The target is a KTSC domain-containing protein from an unclassified Hydrogenophaga.

Target sequence: MVLDAFACSDVRESSDVSRICYDKAERYMVIQLKTTNYHYCEIDAATVQGLLQASSKRQFFQTRIRGSGSDGPFDCRTHPIPKKYRQ

Starting nanobody, numbered sequentially along its chain: QVQLQESGGGLVQAGSSLRLACAATGSSIEFAEVGWYRQAPGKQRGMVAIISGGGSTDYADSVKGRFTISRDNAKNTVYLQMNSLKPEDTATYYCHAELGGGYSLRLDFYGYWGQGTQVTVSS

Here is the predicted structure of the unmutated complex.
Amino acid sequence: MVLDAFACSDVRESSDVSRICYDKAERYMVIQLKTTNYHYCEIDAATVQGLLQASSKRQFFQTRIRGSGSDGPFDCRTHPIPKKYRQ
Amino acid sequence: QVQLQESGGGLVQAGSSLRLACAATGSSIEFAEVGWYRQAPGKQRGMVAIISGGGSTDYADSVKGRFTISRDNAKNTVYLQMNSLKPEDTATYYCHAELGGGYSLRLDFYGYWGQGTQVTVSS
């Protein structure tokens, strides 16, 4: 199977968010806040597109993706990391 | 294997239009930042236009109002419409897509380049 690459967009607006990467097939997103990467699992393409299109990406991320942290809707501690991205 | 194939270049007179296409195979570029860059002999490769995964665009000052970047995700292709071409636009035009790989939080981010397409604008 041909590798479906992990698609990334740099964020150039003034915010903590610097880069967003998404693997649509695996429903796996990594967001870079300042210099630190955070991952989110079982996240749908529509939500990620919403983030990419948001006028305030930090606010969208905080409210729609991160939520309350460990109880968030896409937290990889409670949603499995795709095999492709494990160790 | 990811490949980017540019097309649409050629020799045209000043004032003409050209439409460049960057077609991707081996990976979807739907959520990727894709850009057009150009390099004339003896000069550094410079940004011309970029389009984010979300559709926002940015342009070099020298092409604003004349060039338009667009994305067609159904065709896995990004276009550069070049209007009112000037001799200063003469260059090899390259497509670049930002793609990554890796494990969990240790991601390698790297770009893929096409082979380039020549645009020559005569006076």

Every structure and binding outcome here comes from prediction, and none from measurement.

## Mutant 1

What happens when the nanobody takes G26Y and F31V in CDR1, with G102L and L107P in CDR3?

Prediction: The mutant underperforms the starting design in silico, with no reliable binding pose. In the starting design, binder Phe31 rests on target Tyr22, Lys24, Ala45, Val48, Gln49 and Leu52, and binder Leu107 on target Phe6 and Val30. Valine may be too short for the first patch, and proline may distort CDR3. Both glycines only graze the target, and no single mutation can be blamed.

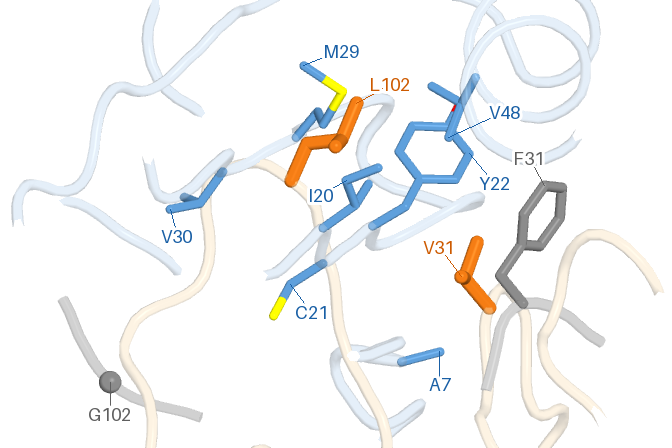
F31V and G102L overlaid on the earlier pose near target Tyr22, Val30 and Val48, with old side chains gray, new ones orange and target residues blue. Each close-up shows one of several predicted models, with close polar atoms joined by dashes; the description keeps to bonds found in a majority of the models.

## Mutant 2

How does the starting design respond to S27V and F31P in CDR1, plus E98S and Y103I in CDR3?

Prediction: Computed binding goes down, and the pose becomes uncertain. Valine lacks the hydroxyl that binder Ser27 offers the backbone of target Ala5, and proline cannot match the reach of Phe31. The mutant also alters binder Glu98, which pairs with target Cys8, and Tyr103, which lies against target Arg86 and Gln87. Any of these could contribute.

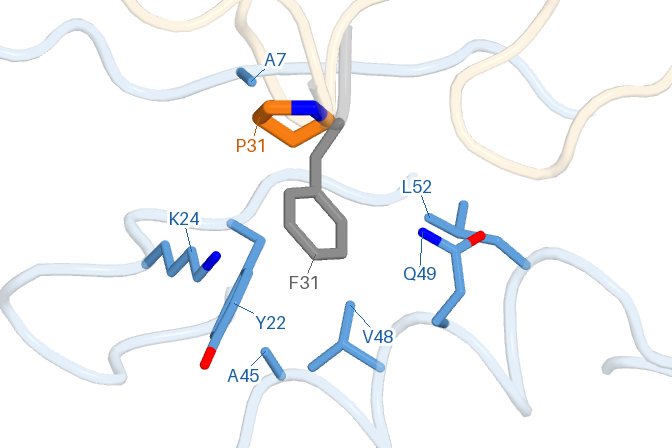
F31P overlaid on the earlier pose, beside target Tyr22, Val48 and Leu52.

## Mutant 3

What does L99Y alone do in CDR3?

Prediction: Predicted affinity rises, and this becomes the running best. Binder Leu99 touches target Ala5 and Ala7, whereas Tyr99 keeps only Ala7. A flat ring may cover this small side chain well, but the contacts do not explain the gain.

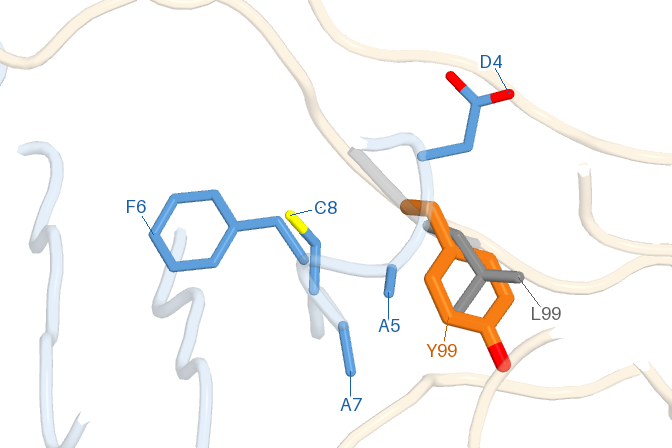
L99Y beside target Ala5, Phe6 and Ala7.

## Mutant 4

Suppose the running best takes F31L, Y99V, Y103W and L107M, all hydrophobic replacements. What follows?

Prediction: The mutant is predicted to bind far more weakly and has no dependable pose. It removes the binder's rings from the target's Tyr22 patch and from Ala7, enlarges the ring beside target Tyr85, Arg86 and Gln87, and puts flexible methionine where leucine meets target Phe6 and Val30. Shape probably matters as well as hydrophobicity, though the effects cannot be separated.

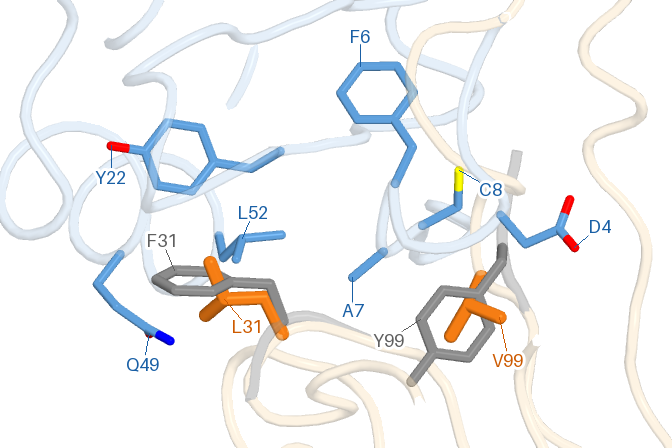
F31L and Y99V overlaid on the earlier pose, near target Ala7, Tyr22 and Leu52.

## Mutant 5

What comes of reversing a charge in CDR3 with E98R?

Prediction: Predicted affinity is higher, so Arg98 joins Tyr99 in the running best. Binder Glu98 holds a negative charge close to target Asp10. Arginine turns that likely repulsion into a salt bridge and keeps the backbone hydrogen bond with target Cys8, a benefit that apparently outweighs having target Arg12 and Arg19 nearby. Elsewhere, the backbones of binder Phe31 and Glu33 gain hydrogen bonds to target Ser9, and binder Ile50 meets target Arg12.

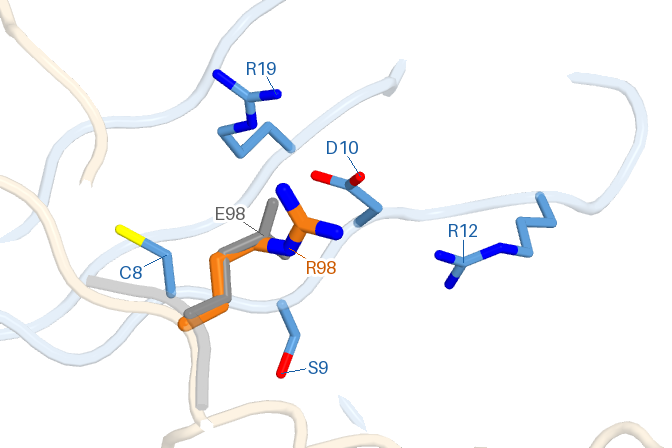
E98R among target Cys8, Asp10, Arg12 and Arg19.

## Mutant 6

How does the running best fare with S27Q, Y99W, L107E and F109E?

Prediction: Computed binding goes down sharply, and no convincing pose emerges. Binder Leu107 covers target Phe6 and Val30, while Phe109 covers target Cys8, Arg19 and Cys21. Burying two glutamates on this largely nonpolar surface is plausibly costly, even with an arginine at hand. Lengthening binder Ser27, now bonded to the backbone of target Asp4, or enlarging Tyr99 over target Asp4 and Ala7 may also matter.

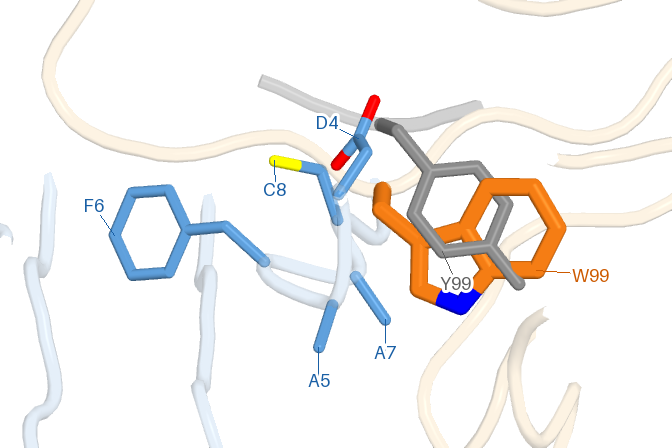
Y99W overlaid on the earlier pose, near target Asp4 and Ala7.

## Mutant 7

What is the effect of G54R in CDR2?

Prediction: Predicted affinity falls steeply, and the complex loses its well-defined pose. Binder Gly54 only brushes target Gln49, Leu52 and Gln53. There may be no room for arginine, or the loop may need a backbone shape that glycine adopts most easily. Light contact does not mean a position is free to change.

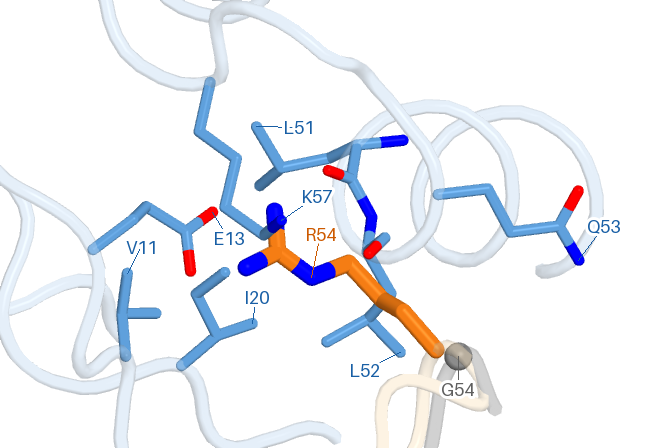
G54R overlaid on the earlier pose, near target Leu52 and Gln53.

## Mutant 8

Does Y103H in CDR3 change anything?

Prediction: Predicted affinity is about the same, and the running best stands. Histidine lies against target Gln87, the last residue of the chain, as tyrosine does, so a smaller ring seems sufficient. Binder Tyr99 and Tyr112 lose their contacts with target Asp4 at no evident cost.

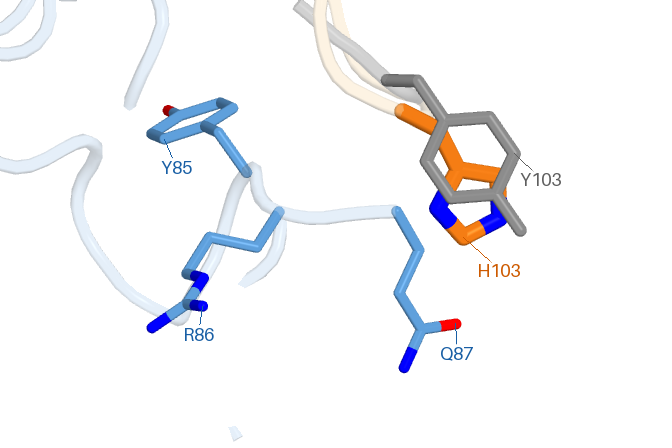
Y103H beside target Tyr85, Arg86 and Gln87.

## Mutant 9

What if CDR3 takes G102Y, Y103R, L105G and F109I together?

Prediction: The mutant outperforms the running best in silico and replaces it. Where binder Gly102 hardly reaches the target, Tyr102 spreads across target Phe6, Tyr28, Val30, Asn37 and His39. Gly105 gives up leucine's packing on target Asn37, Tyr38 and His39, perhaps making room for that ring. Binder Leu107 trades target Val30 for Arg19, Cys21 and Asn37, and the smaller Ile109 keeps target Cys8 and Arg19 while releasing Cys21. Arg103 merely skims target Gln87. The loop appears to repack as a unit, so the credit is shared.

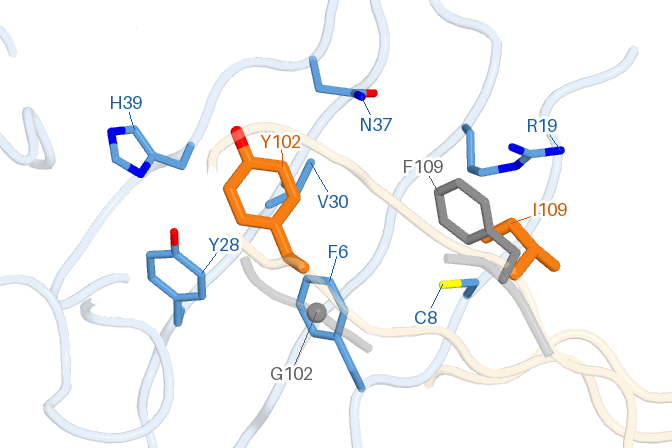
G102Y and F109I against target Phe6, Cys8, Arg19, Val30 and His39.

## Mutant 10

Where do E30R, G53T, Y102M and L107W, spread over all three CDRs, take the design?

Prediction: Predicted affinity is much lower, with no trustworthy pose. Binder Glu30 forms a salt bridge with target Lys24, which arginine would be expected to repel. Threonine may crowd the site where the backbone of binder Gly53 bonds to target Ser9 and Gln49. Losing the Tyr102 ring and enlarging Leu107 could also upset packing around target Phe6 and Asn37. The cause remains unresolved.

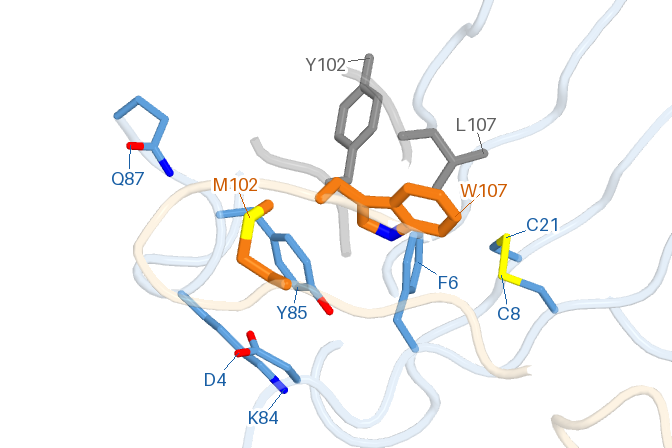
L107W and Y102M overlaid on the earlier pose, near target Phe6, Cys21 and Tyr85.

## Mutant 11

What does adding one hydroxyl to CDR1 with A32S do?

Prediction: Computed binding goes down a long way, and the pose is no longer reliable. Binder Ala32 sits against target Ala7, a small nonpolar contact. Serine may bury a polar group there without a hydrogen-bond partner. Because this mutation stands alone, the sensitivity can be assigned to position 32.

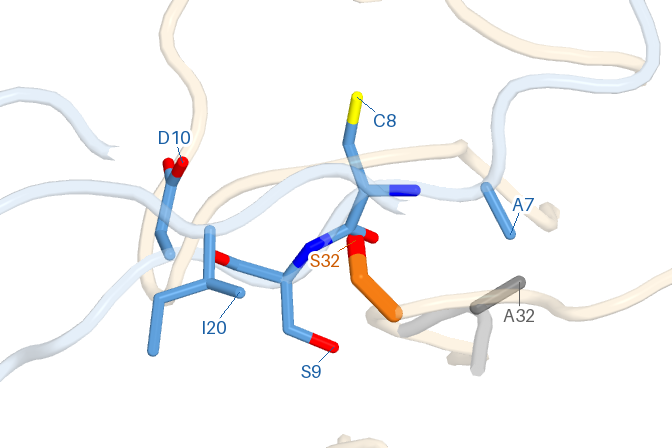
A32S overlaid on the earlier pose, near target Ala7, Cys8 and Ser9.

## Mutant 12

How does CDR3 respond to G101V?

Prediction: Computed binding holds roughly level, so the mutation is not kept. Binder Gly101 only grazes target Phe6, and valine does no more. The loop seems to have room for a branched side chain but gains nothing from it here.

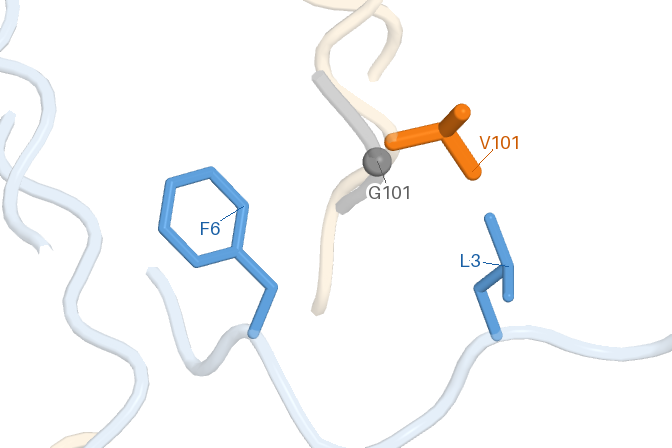
G101V near target Leu3 and Phe6.

## Mutant 13

What happens when G101V comes with F31Y, S52T and Y110F?

Prediction: The mutant is predicted to bind more tightly, and all four mutations enter the running best. Binder Tyr31 keeps most of phenylalanine's packing and adds a hydrogen bond to target Gln49, though it loses target Ala45 and the backbone bond to Ser9. Val101 now rests on target Asp4 and Ala5. Phe110 also reaches target Ala5, where tyrosine has no lasting contact, while Thr52 stays peripheral.

Some contacts fade, including the backbone bonds from binder Glu33 to target Ser9 and from binder Gly53 to target Gln49. Since G101V alone is neutral, the gain presumably depends on its companions, but none of them is isolated.

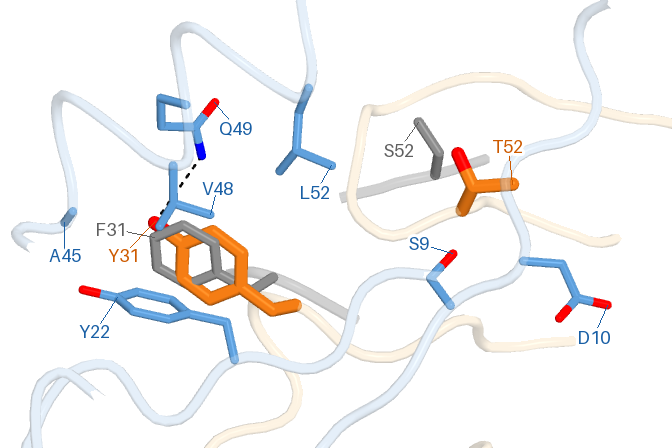
F31Y and S52T near target Ser9, Tyr22, Gln49 and Leu52.

## Mutant 14

Does swapping isomers with I50L in CDR2 matter?

Prediction: The mutant performs about as well in silico and is not adopted. Binder Ile50 leans on target Arg12, which leucine scarcely reaches. That packing appears to contribute little.

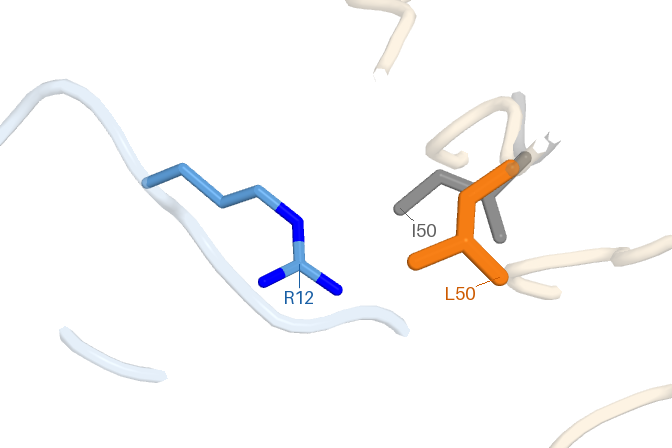
I50L beside target Arg12.

## Mutant 15

What follows from combining A32S, Y99I, Y102S and G105R?

Prediction: Predicted affinity drops sharply, leaving no credible pose. A32S is already very damaging alone in an earlier design, so it could be enough. The mutant also removes binder Tyr99 from target Ala5, Phe6 and Ala7, and Tyr102 from target Val30, Asn37 and His39. Arginine adds bulk where the backbone of binder Gly105 now bonds to target Asn37. Their separate costs are unknown.

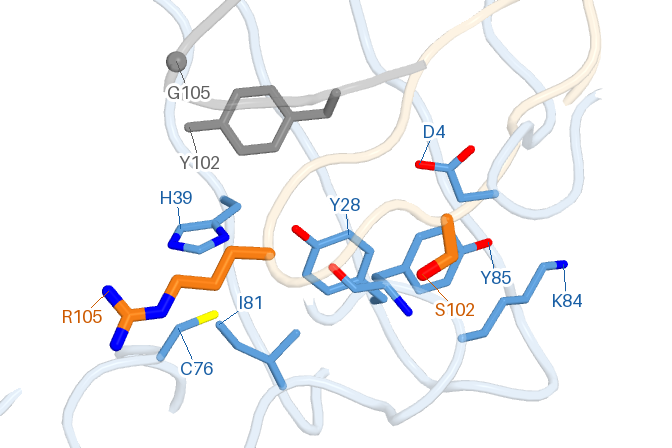
Y102S and G105R overlaid on the earlier pose, near target Tyr28, His39 and Tyr85.

## Mutant 16

What does an aromatic ring do at position 98, with R98Y?

Prediction: The mutant underperforms in silico, so Arg98 stays. Tyrosine preserves the backbone bond with target Cys8 but loses the packing there and the salt bridge to target Asp10. Binder Tyr31 also lets go of target Val48 and Gln49, and new contacts from binder Glu33 and Val101 do not appear to compensate. Together with E98R, this suggests that the positive charge itself is useful.

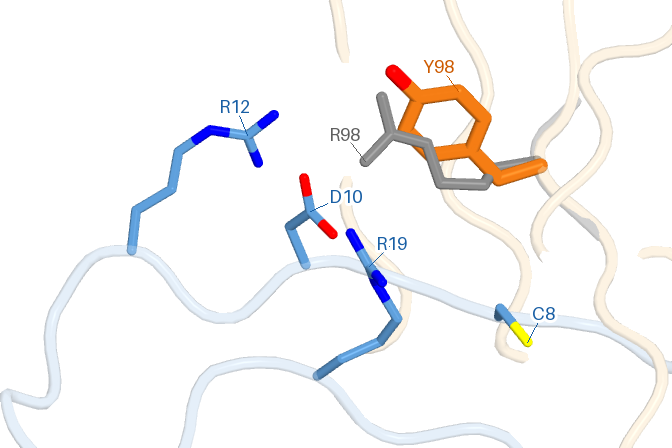
R98Y among target Cys8, Asp10, Arg12 and Arg19.

## Mutant 17

How do I50L and S56H in CDR2 fare alongside G100Y and I109D in CDR3?

Prediction: The mutant is predicted to bind much more weakly, and its pose is unresolved. I50L is neutral alone, and binder Ser56 hardly meets target Glu13, so suspicion falls on CDR3. Binder Gly100 pairs backbone to backbone with target Phe6, where a ring may not fit. Aspartate replaces the nonpolar packing of binder Ile109 on target Cys8 and Arg19 with a charge that may be hard to bury.

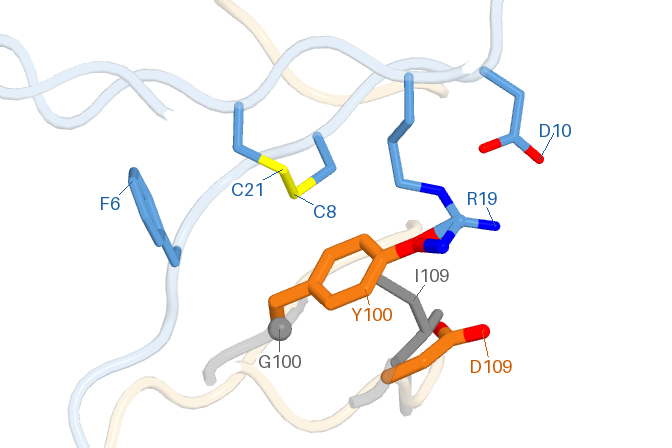
G100Y and I109D overlaid on the earlier pose, near target Phe6, Cys8 and Arg19.

## Mutant 18

What about I109L alone in CDR3?

Prediction: Predicted affinity is essentially unchanged, and Ile109 stays. Leucine covers target Cys8 and Arg19 just as isoleucine does. Binder Arg98 loses its salt bridge to target Asp10 but also moves clear of target Arg12 and Arg19, and these effects may offset each other.

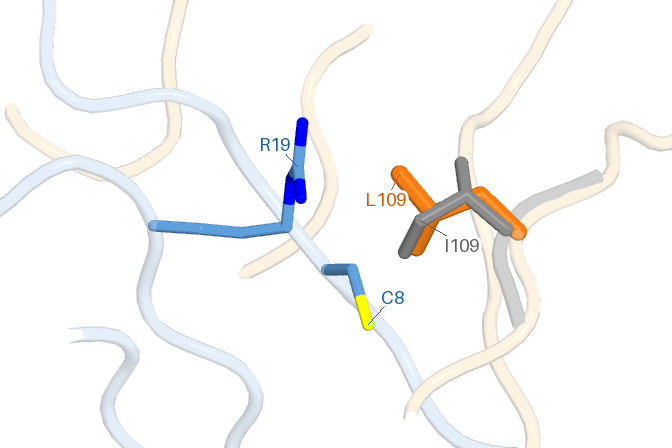
I109L against target Cys8 and Arg19.

## What the target wants

The best design overall is mutant 13, which carries F31Y, S52T, E98R, L99Y, G101V, G102Y, Y103R, L105G, F109I and Y110F. It far outperforms the starting design in silico, with a confidently modelled interface.

Final sequence: QVQLQESGGGLVQAGSSLRLACAATGSSIEYAEVGWYRQAPGKQRGMVAIITGGGSTDYADSVKGRFTISRDNAKNTVYLQMNSLKPEDTATYYCHARYGVYRSGRLDIFGYWGQGTQVTVSS

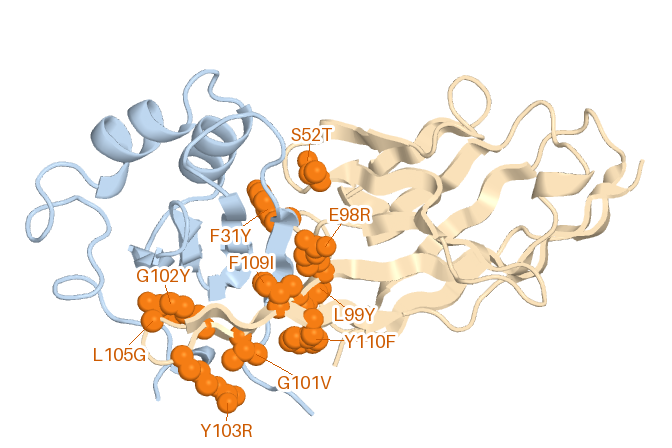
The whole final complex, with the target pale blue, the binder pale orange and side chains that differ from the start shown as orange spheres.

The predictions favor a binder that grips the target strand from Phe6 to Asp10 through backbone hydrogen bonds, made here by binder Glu33, Arg98 and Gly100. Around that anchor, they favor alanine at binder position 32 and tyrosine at 99, both over target Ala7. Arginine is preferred at 98, facing target Asp10. The final model also pairs binder Glu30 with target Lys24, Glu33 with target Arg12, and Arg103 with target Asp4, though these salt bridges are not tested individually.

On either side, the favored designs cover two largely nonpolar patches. An aromatic ring at binder position 31 spans target Tyr22, Val48 and Leu52. In CDR3, Tyr102 covers target Val30, Asn37 and His39 with a glycine nearby at 105, while Leu107 and an isoleucine or leucine at 109 cover target Cys8, Arg19 and Cys21 between them. Positions 50, 101 and 103 each tolerate a modest change.

The clearest things to avoid, according to the predictions, are serine at 32, arginine in place of Gly54 and tyrosine in place of Arg98. Acidic residues at 107 or 109, bulk at 53 or 100, and loss of the rings at 31, 99 or 102 also look unfavorable, although that evidence comes only from combined mutations.